# Fitting a helical minibinder to phosphoribosyl-AMP cyclohydrolase

An arginine on a loop of phosphoribosyl-AMP cyclohydrolase offers a binder two kinds of chemistry: a positive tip for acidic partners and a long stem for greasy ones. Our starting design, a 74-residue minibinder, meets it with both. All structures and binding outcomes here are inferred by computation, not measured.

Target sequence: MTSTPQPSRPSSLDAEIAARLKRSADGLVPAIAQQYDTGEVLMLGWMDDEALHRTLTTGRCTYWSRSRGEYWVKGDTSGHVQYVKSVALDCDADTVLVKVDQVGAACHTGAHTCFDADVLLKDGDSGVPAADQ

Starting binder: GGHHLKYSAEELRKKVEEAERMAREMLENGALIADFHEFMDFYMDVEVMLKELGDEELLERLRRMFEEFMRRRR

That arginine is target R68. The binder's first helix rests against it, while the second runs across target strand residues M43 to W46, S65 and W72 and reaches the loops carrying target T77 and H108. Below, residues belong to the binder unless marked as the target's. Each trial modifies the best design so far.

## The second helix and its flanks

What does H37N do beside the target's strands?

Result: The modelled interface deteriorates. Asparagine keeps histidine's hydrogen bond to the backbone of target L44 and its contact with target M43, but no longer reaches target C114 and F115. That lost packing probably explains the cost.

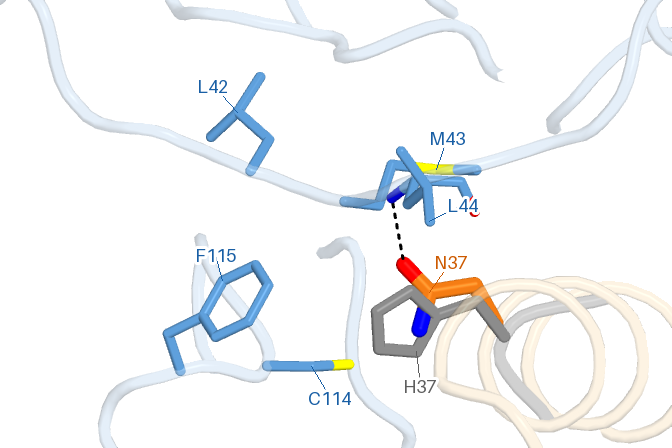
H37N near target M43, L44, C114 and F115, with the old side chain gray, the new one orange and target residues blue. Here and below, any dashes link polar atoms that lie close in one sampled model; some don't hold up in repeat predictions, and the text doesn't count them.

What happens when D45N removes a negative charge?

Result: The substitution is predicted to be harmless, but offers no gain and is not kept. Aspartate already hydrogen-bonds to the backbone of target S78. Asparagine adds bonds to that serine's side chain and the backbone of target T77, to little apparent effect.

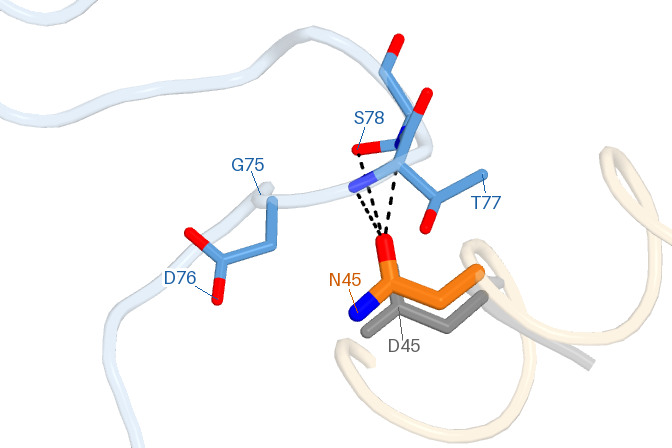
D45N beside target T77 and S78.

How does L32I/D45G/M49I fare?

Result: It is a poorer predicted binder. I32 still touches target W46, but glycine only grazes target T77 and S78, and I49 loses steady contact with the target. A looser hold on this loop may be responsible, and glycine can also destabilize a helix.

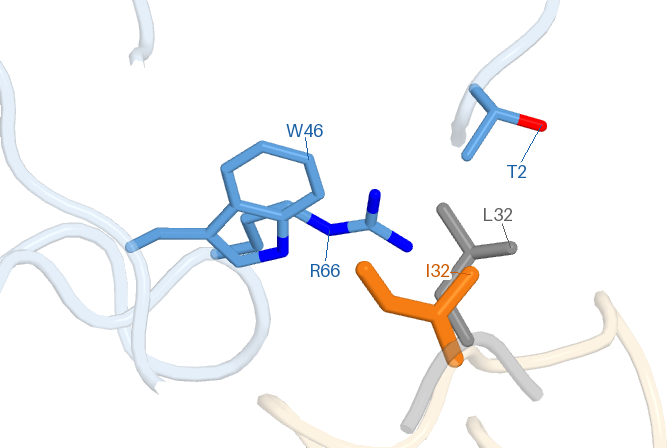
L32I beside target W46 and R66.

What about M22L/L32P/M49V?

Result: The modelled interface deteriorates sharply, leaving no reliable binding position. The original residues lean on target R68, W46 and T77, respectively. Proline could distort the binder's loop, though its effect cannot be separated from the others.

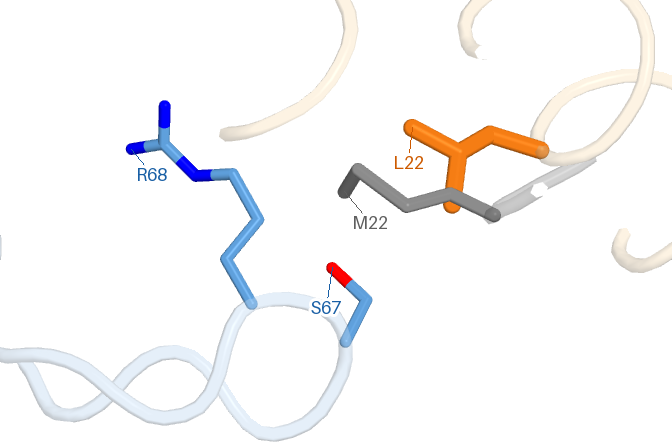
M22L near target S67 and R68.

What follows from removing charges with R21I/E38Q/D45S?

Result: The combination is predicted to be very harmful, and the binder cannot be placed with confidence. R21 only brushes target S67 beforehand, while D45 bonds to target S78 and E38 forms a salt bridge with target R68. Neutral glutamine cannot make that bridge, one plausible cost.

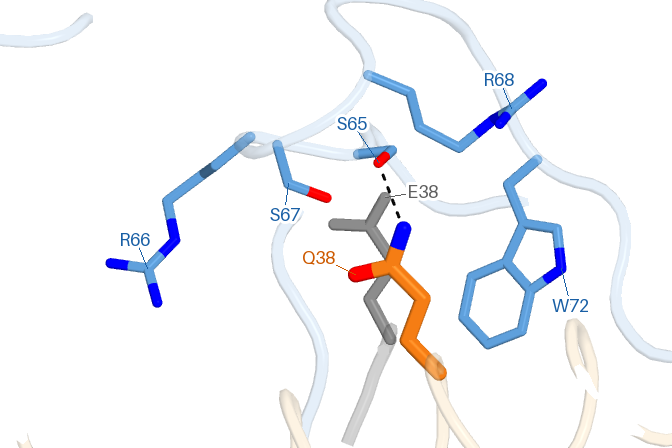
E38Q among target S65, R68 and W72.

How does the second helix respond to H37N/E38D/F42Y?

Result: The modelled interface improves, making this the best design so far. D38 preserves glutamate's contacts with target S65, R68 and W72, and Y42 lies against target R68 as phenylalanine does. N37 again gives up target C114 and F115, while R21 and E25 gain hydrogen bonds to target S67. Since H37N alone is unfavorable, the benefit presumably depends on its companions.

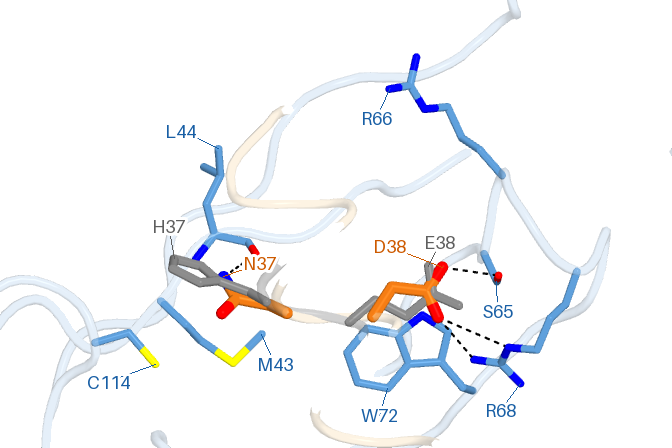
E38D and H37N with target M43, L44, S65, R68 and W72.

What if D38E now restores the longer acid?

Result: The reversal gives a poorer predicted binder, so D38 stays. Both acids have the same partners, but with glutamate, M22 loses contact with target S67 and D35 loses its hydrogen bond to target W46. The shorter acid may seat the surrounding binder better.

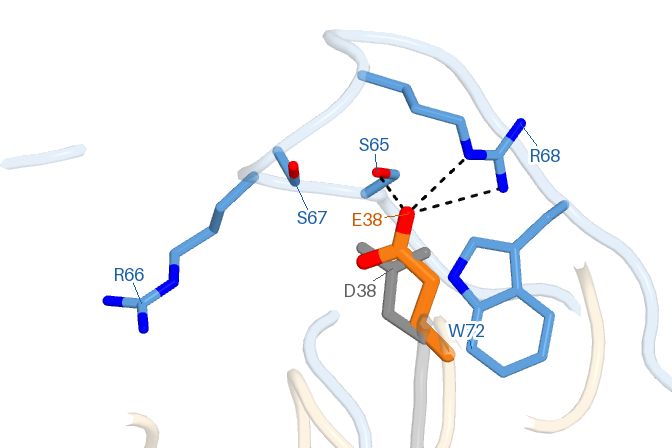
D38E among target S65, R68 and W72.

What is the effect of R21Q/N37I/D45N?

Result: It is predicted to be very harmful, with no dependable arrangement of the complex. R21's hydrogen bonds to target S67 are at stake, and isoleucine's side chain cannot replace N37's bond to the backbone of target L44. D45N's earlier neutrality makes these the likelier causes.

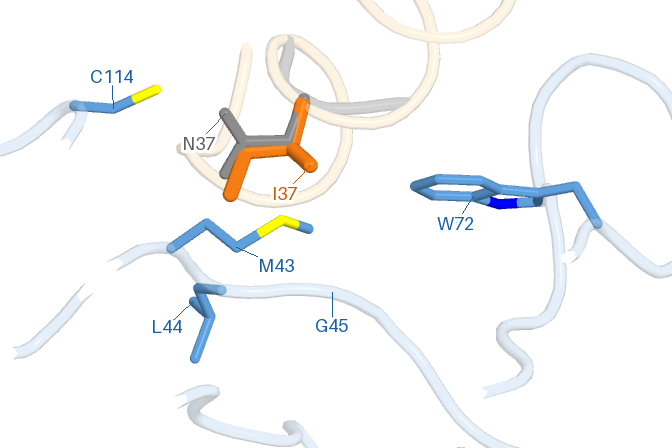
N37I, laid onto the earlier design's pose, near target M43, L44 and W72.

## The hydrophobic patch and surrounding loops

Does moving a side-chain branch with I33L matter?

Result: The substitution is predicted to be helpful and is carried forward. Both isomers nestle against target L44 and F115, so the contacts do not explain the gain. Leucine's greater preference for helices may contribute.

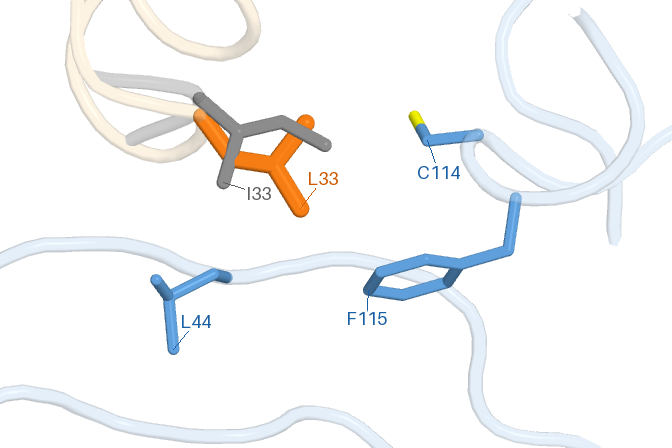
I33L against target L44, C114 and F115.

What comes of swapping charges and adding a ring in E18K/R21E/M44Y?

Result: This is a far poorer predicted binder. K18 gains a bond to the backbone of target S67 but places a positive charge beside target R68. E21 loses arginine's bonds to target S67. Y44 touches target H108, whereas methionine by now sits against target S78 and H80. Any of these changes could contribute.

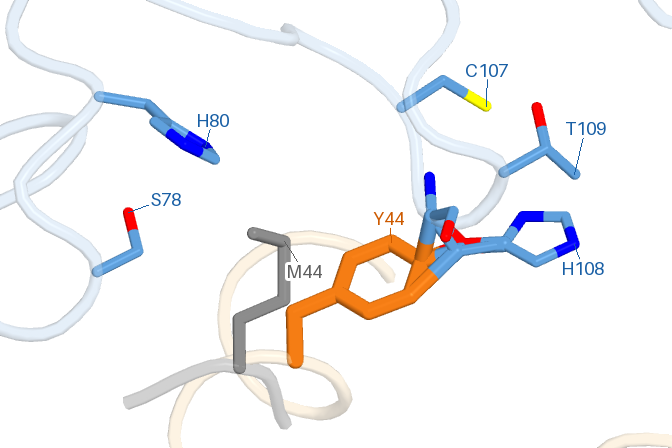
M44Y near target S78, H80 and H108.

How do the branched, nonpolar residues of N37I/D38V fare?

Result: The modelled interface deteriorates severely, and no trustworthy placement emerges. These side chains cannot supply the hydrogen bonds to target L44 and S65 or the salt bridge to target R68, suggesting that this stretch needs polar groups.

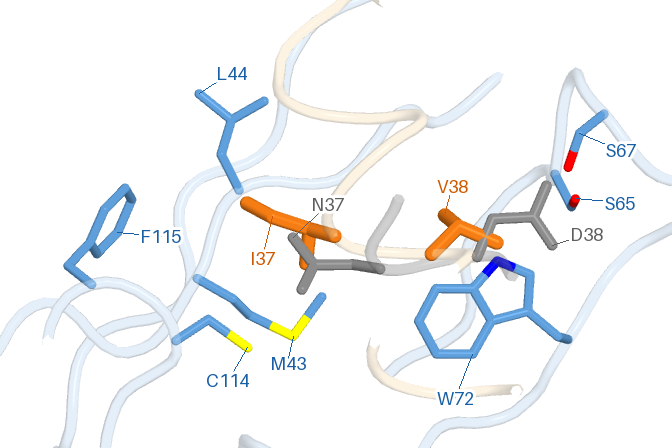
D38V and N37I near target M43, L44, S65 and W72.

What does L33F/A34S/Y42R do?

Result: It makes a much poorer predicted binder, with its position unresolved. Phenylalanine might crowd target L44 and F115, serine adds polarity where alanine meets target L44 to W46, and arginine replaces a ring against target R68 with a like charge. Their individual costs are unknown.

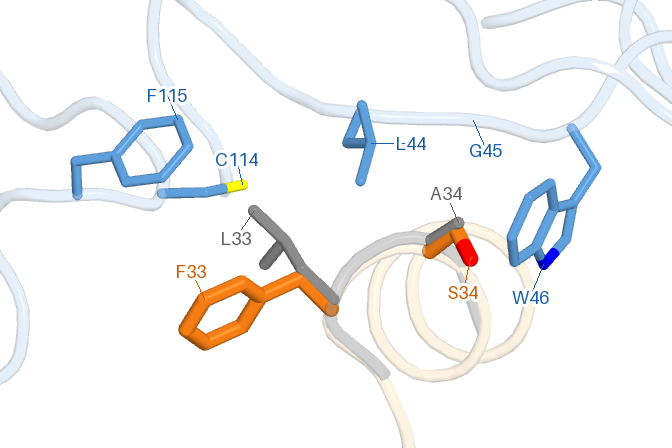
A34S and L33F, laid onto the earlier design's pose, near target L44, G45, W46 and F115.

And the longer, flexible side chain of L33M?

Result: It is predicted to be harmful, so leucine stays. Methionine adds target M43 and C114 to leucine's partners, but farther along the helix, D41 loses its salt bridge to target K74, D45 its bond to target S78, and M49 its contact with target T77. The extra reach may shift the helix.

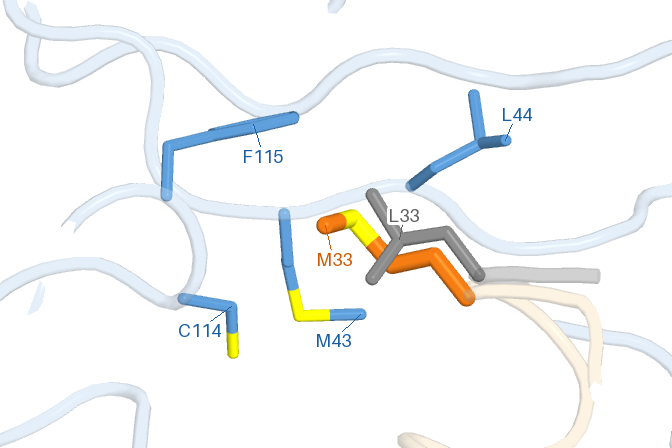
L33M against target M43, L44, C114 and F115.

What happens with M44E/V48I, farther down the same helix?

Result: The pair gives a better predicted binder, and both substitutions are kept. E44 trades methionine's packing against target S78 and H80 for contact with target H108 and a hydrogen bond to its backbone. I48 retains target T77 and also reaches target S78. Together these gains seem to outweigh the bonds that D41 and D45 lose to the target's backbone.

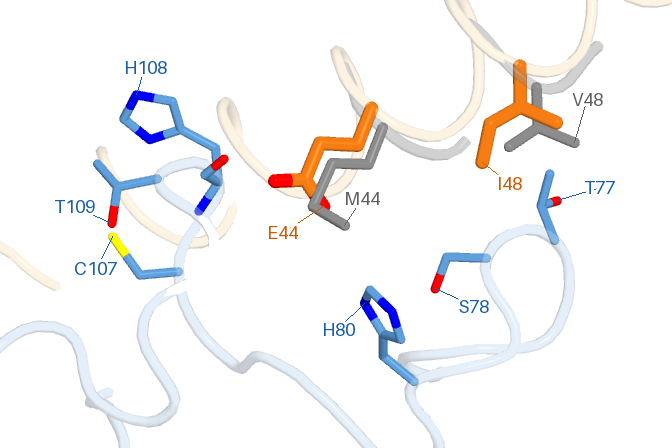
M44E and V48I with target T77, S78, H80 and H108.

How does M40L/Y42N/E44N compare?

Result: The modelled interface deteriorates. N42 adds a hydrogen bond to target R68, but L40 loses contact with target H108 and N44 only skims it. R21 also drops a bond to target S67. The weakened hold on the target's histidine is a plausible cause.

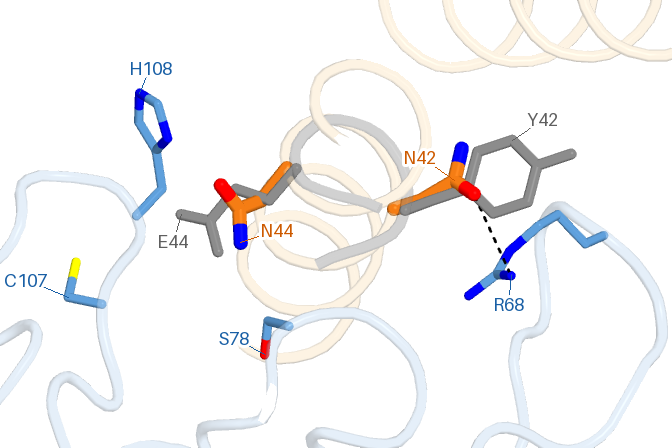
E44N and Y42N with target R68, S78 and H108.

## The arginine loop and the neighboring strand

What does M22E/N37S change?

Result: The pair is predicted to be very harmful. E22 adds a salt bridge to target R68 and a hydrogen bond to target S67, yet R21 and E25 lose their bonds to that serine. S37 keeps the backbone bond to target L44 but loses target M43. The new polar contacts apparently fail to compensate.

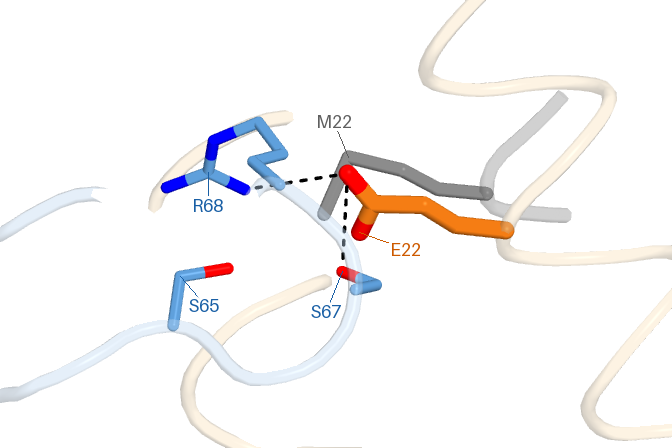
M22E beside target S65, S67 and R68.

How does the first helix take E18M/E25D?

Result: Predicted binding is about the same, and the pair is not adopted. M18 rests on target R68 as glutamate does, while the shorter D25 loses target S67. Hydrogen bonds from R21 and E44 also disappear, so the contacts do not readily explain the tie.

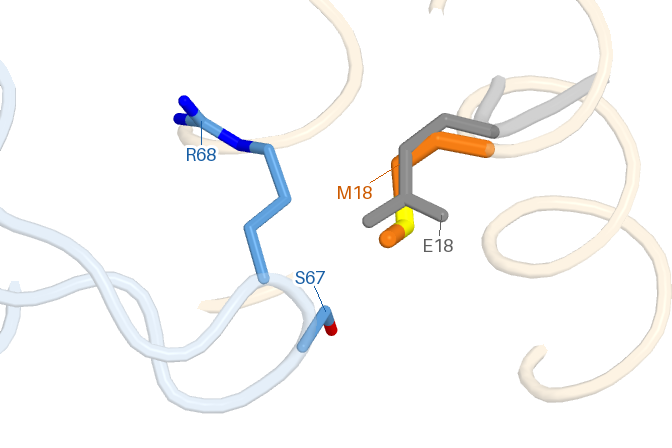
E18M beside target S67 and R68.

What is the outcome of A34L/M49H?

Result: The modelled interface deteriorates greatly, with no convincing docked position. Alanine fits against target L44, G45 and W46, where leucine may simply lack room. Replacing methionine against target T77 could also contribute.

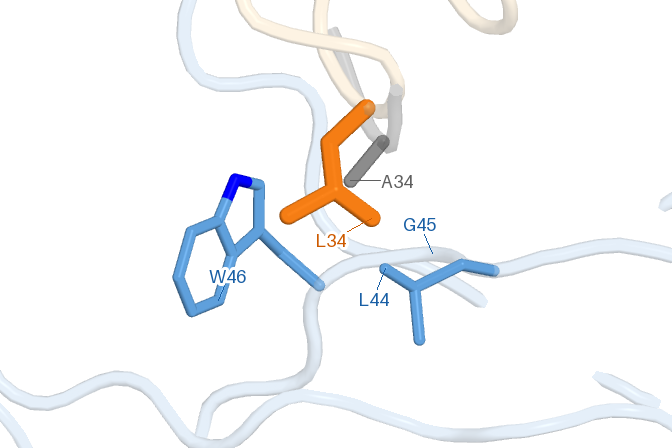
A34L against target L44, G45 and W46.

## What this target wants from a binder

The best design overall carries I33L/H37N/E38D/F42Y/M44E/V48I. It is a far better predicted binder than the start, with a confidently modelled interface.

Final binder: GGHHLKYSAEELRKKVEEAERMAREMLENGALLADFNDFMDYYEDVEIMLKELGDEELLERLRRMFEEFMRRRR

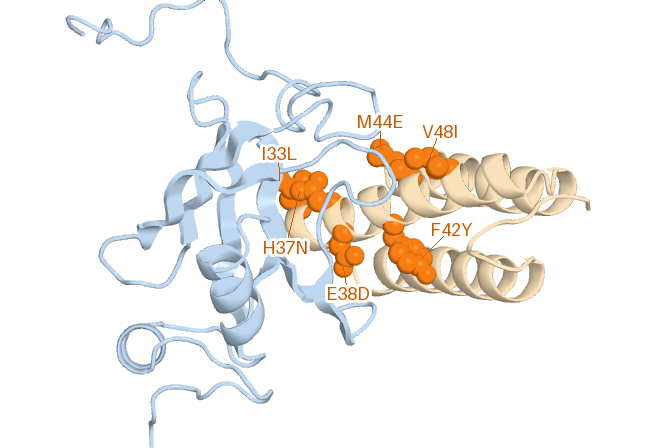
The final complex, with the target pale blue, the binder pale orange and side chains that differ from the start as orange spheres.

The predictions favor a second helix that combines close nonpolar packing with well-placed polar groups. Leucine beats isoleucine and methionine at position 33, against target L44 and F115. Aspartate beats glutamate at 38, engaging target S65, R68 and W72. Single substitutions support both preferences.

Combined substitutions suggest keeping a small alanine at 34 and, at 37, a polar residue that both bonds to the backbone of target L44 and touches target M43. Asparagine serves there in the final design, although histidine does better in the starting one. The predictions also favor E44 and I48 together, facing target H108 and T77. Around the target's arginine loop, they favor retaining M22 and an aromatic ring at 42 for packing, with R21 available to bond to target S67.

The changes to avoid, judging from those combinations, are nonpolar branches at 37 and 38, bulk at 34, proline at 32, glycine at 45 and new positive charges beside target R68. An added contact is no guarantee of better predicted binding, especially when others are lost elsewhere along the helices.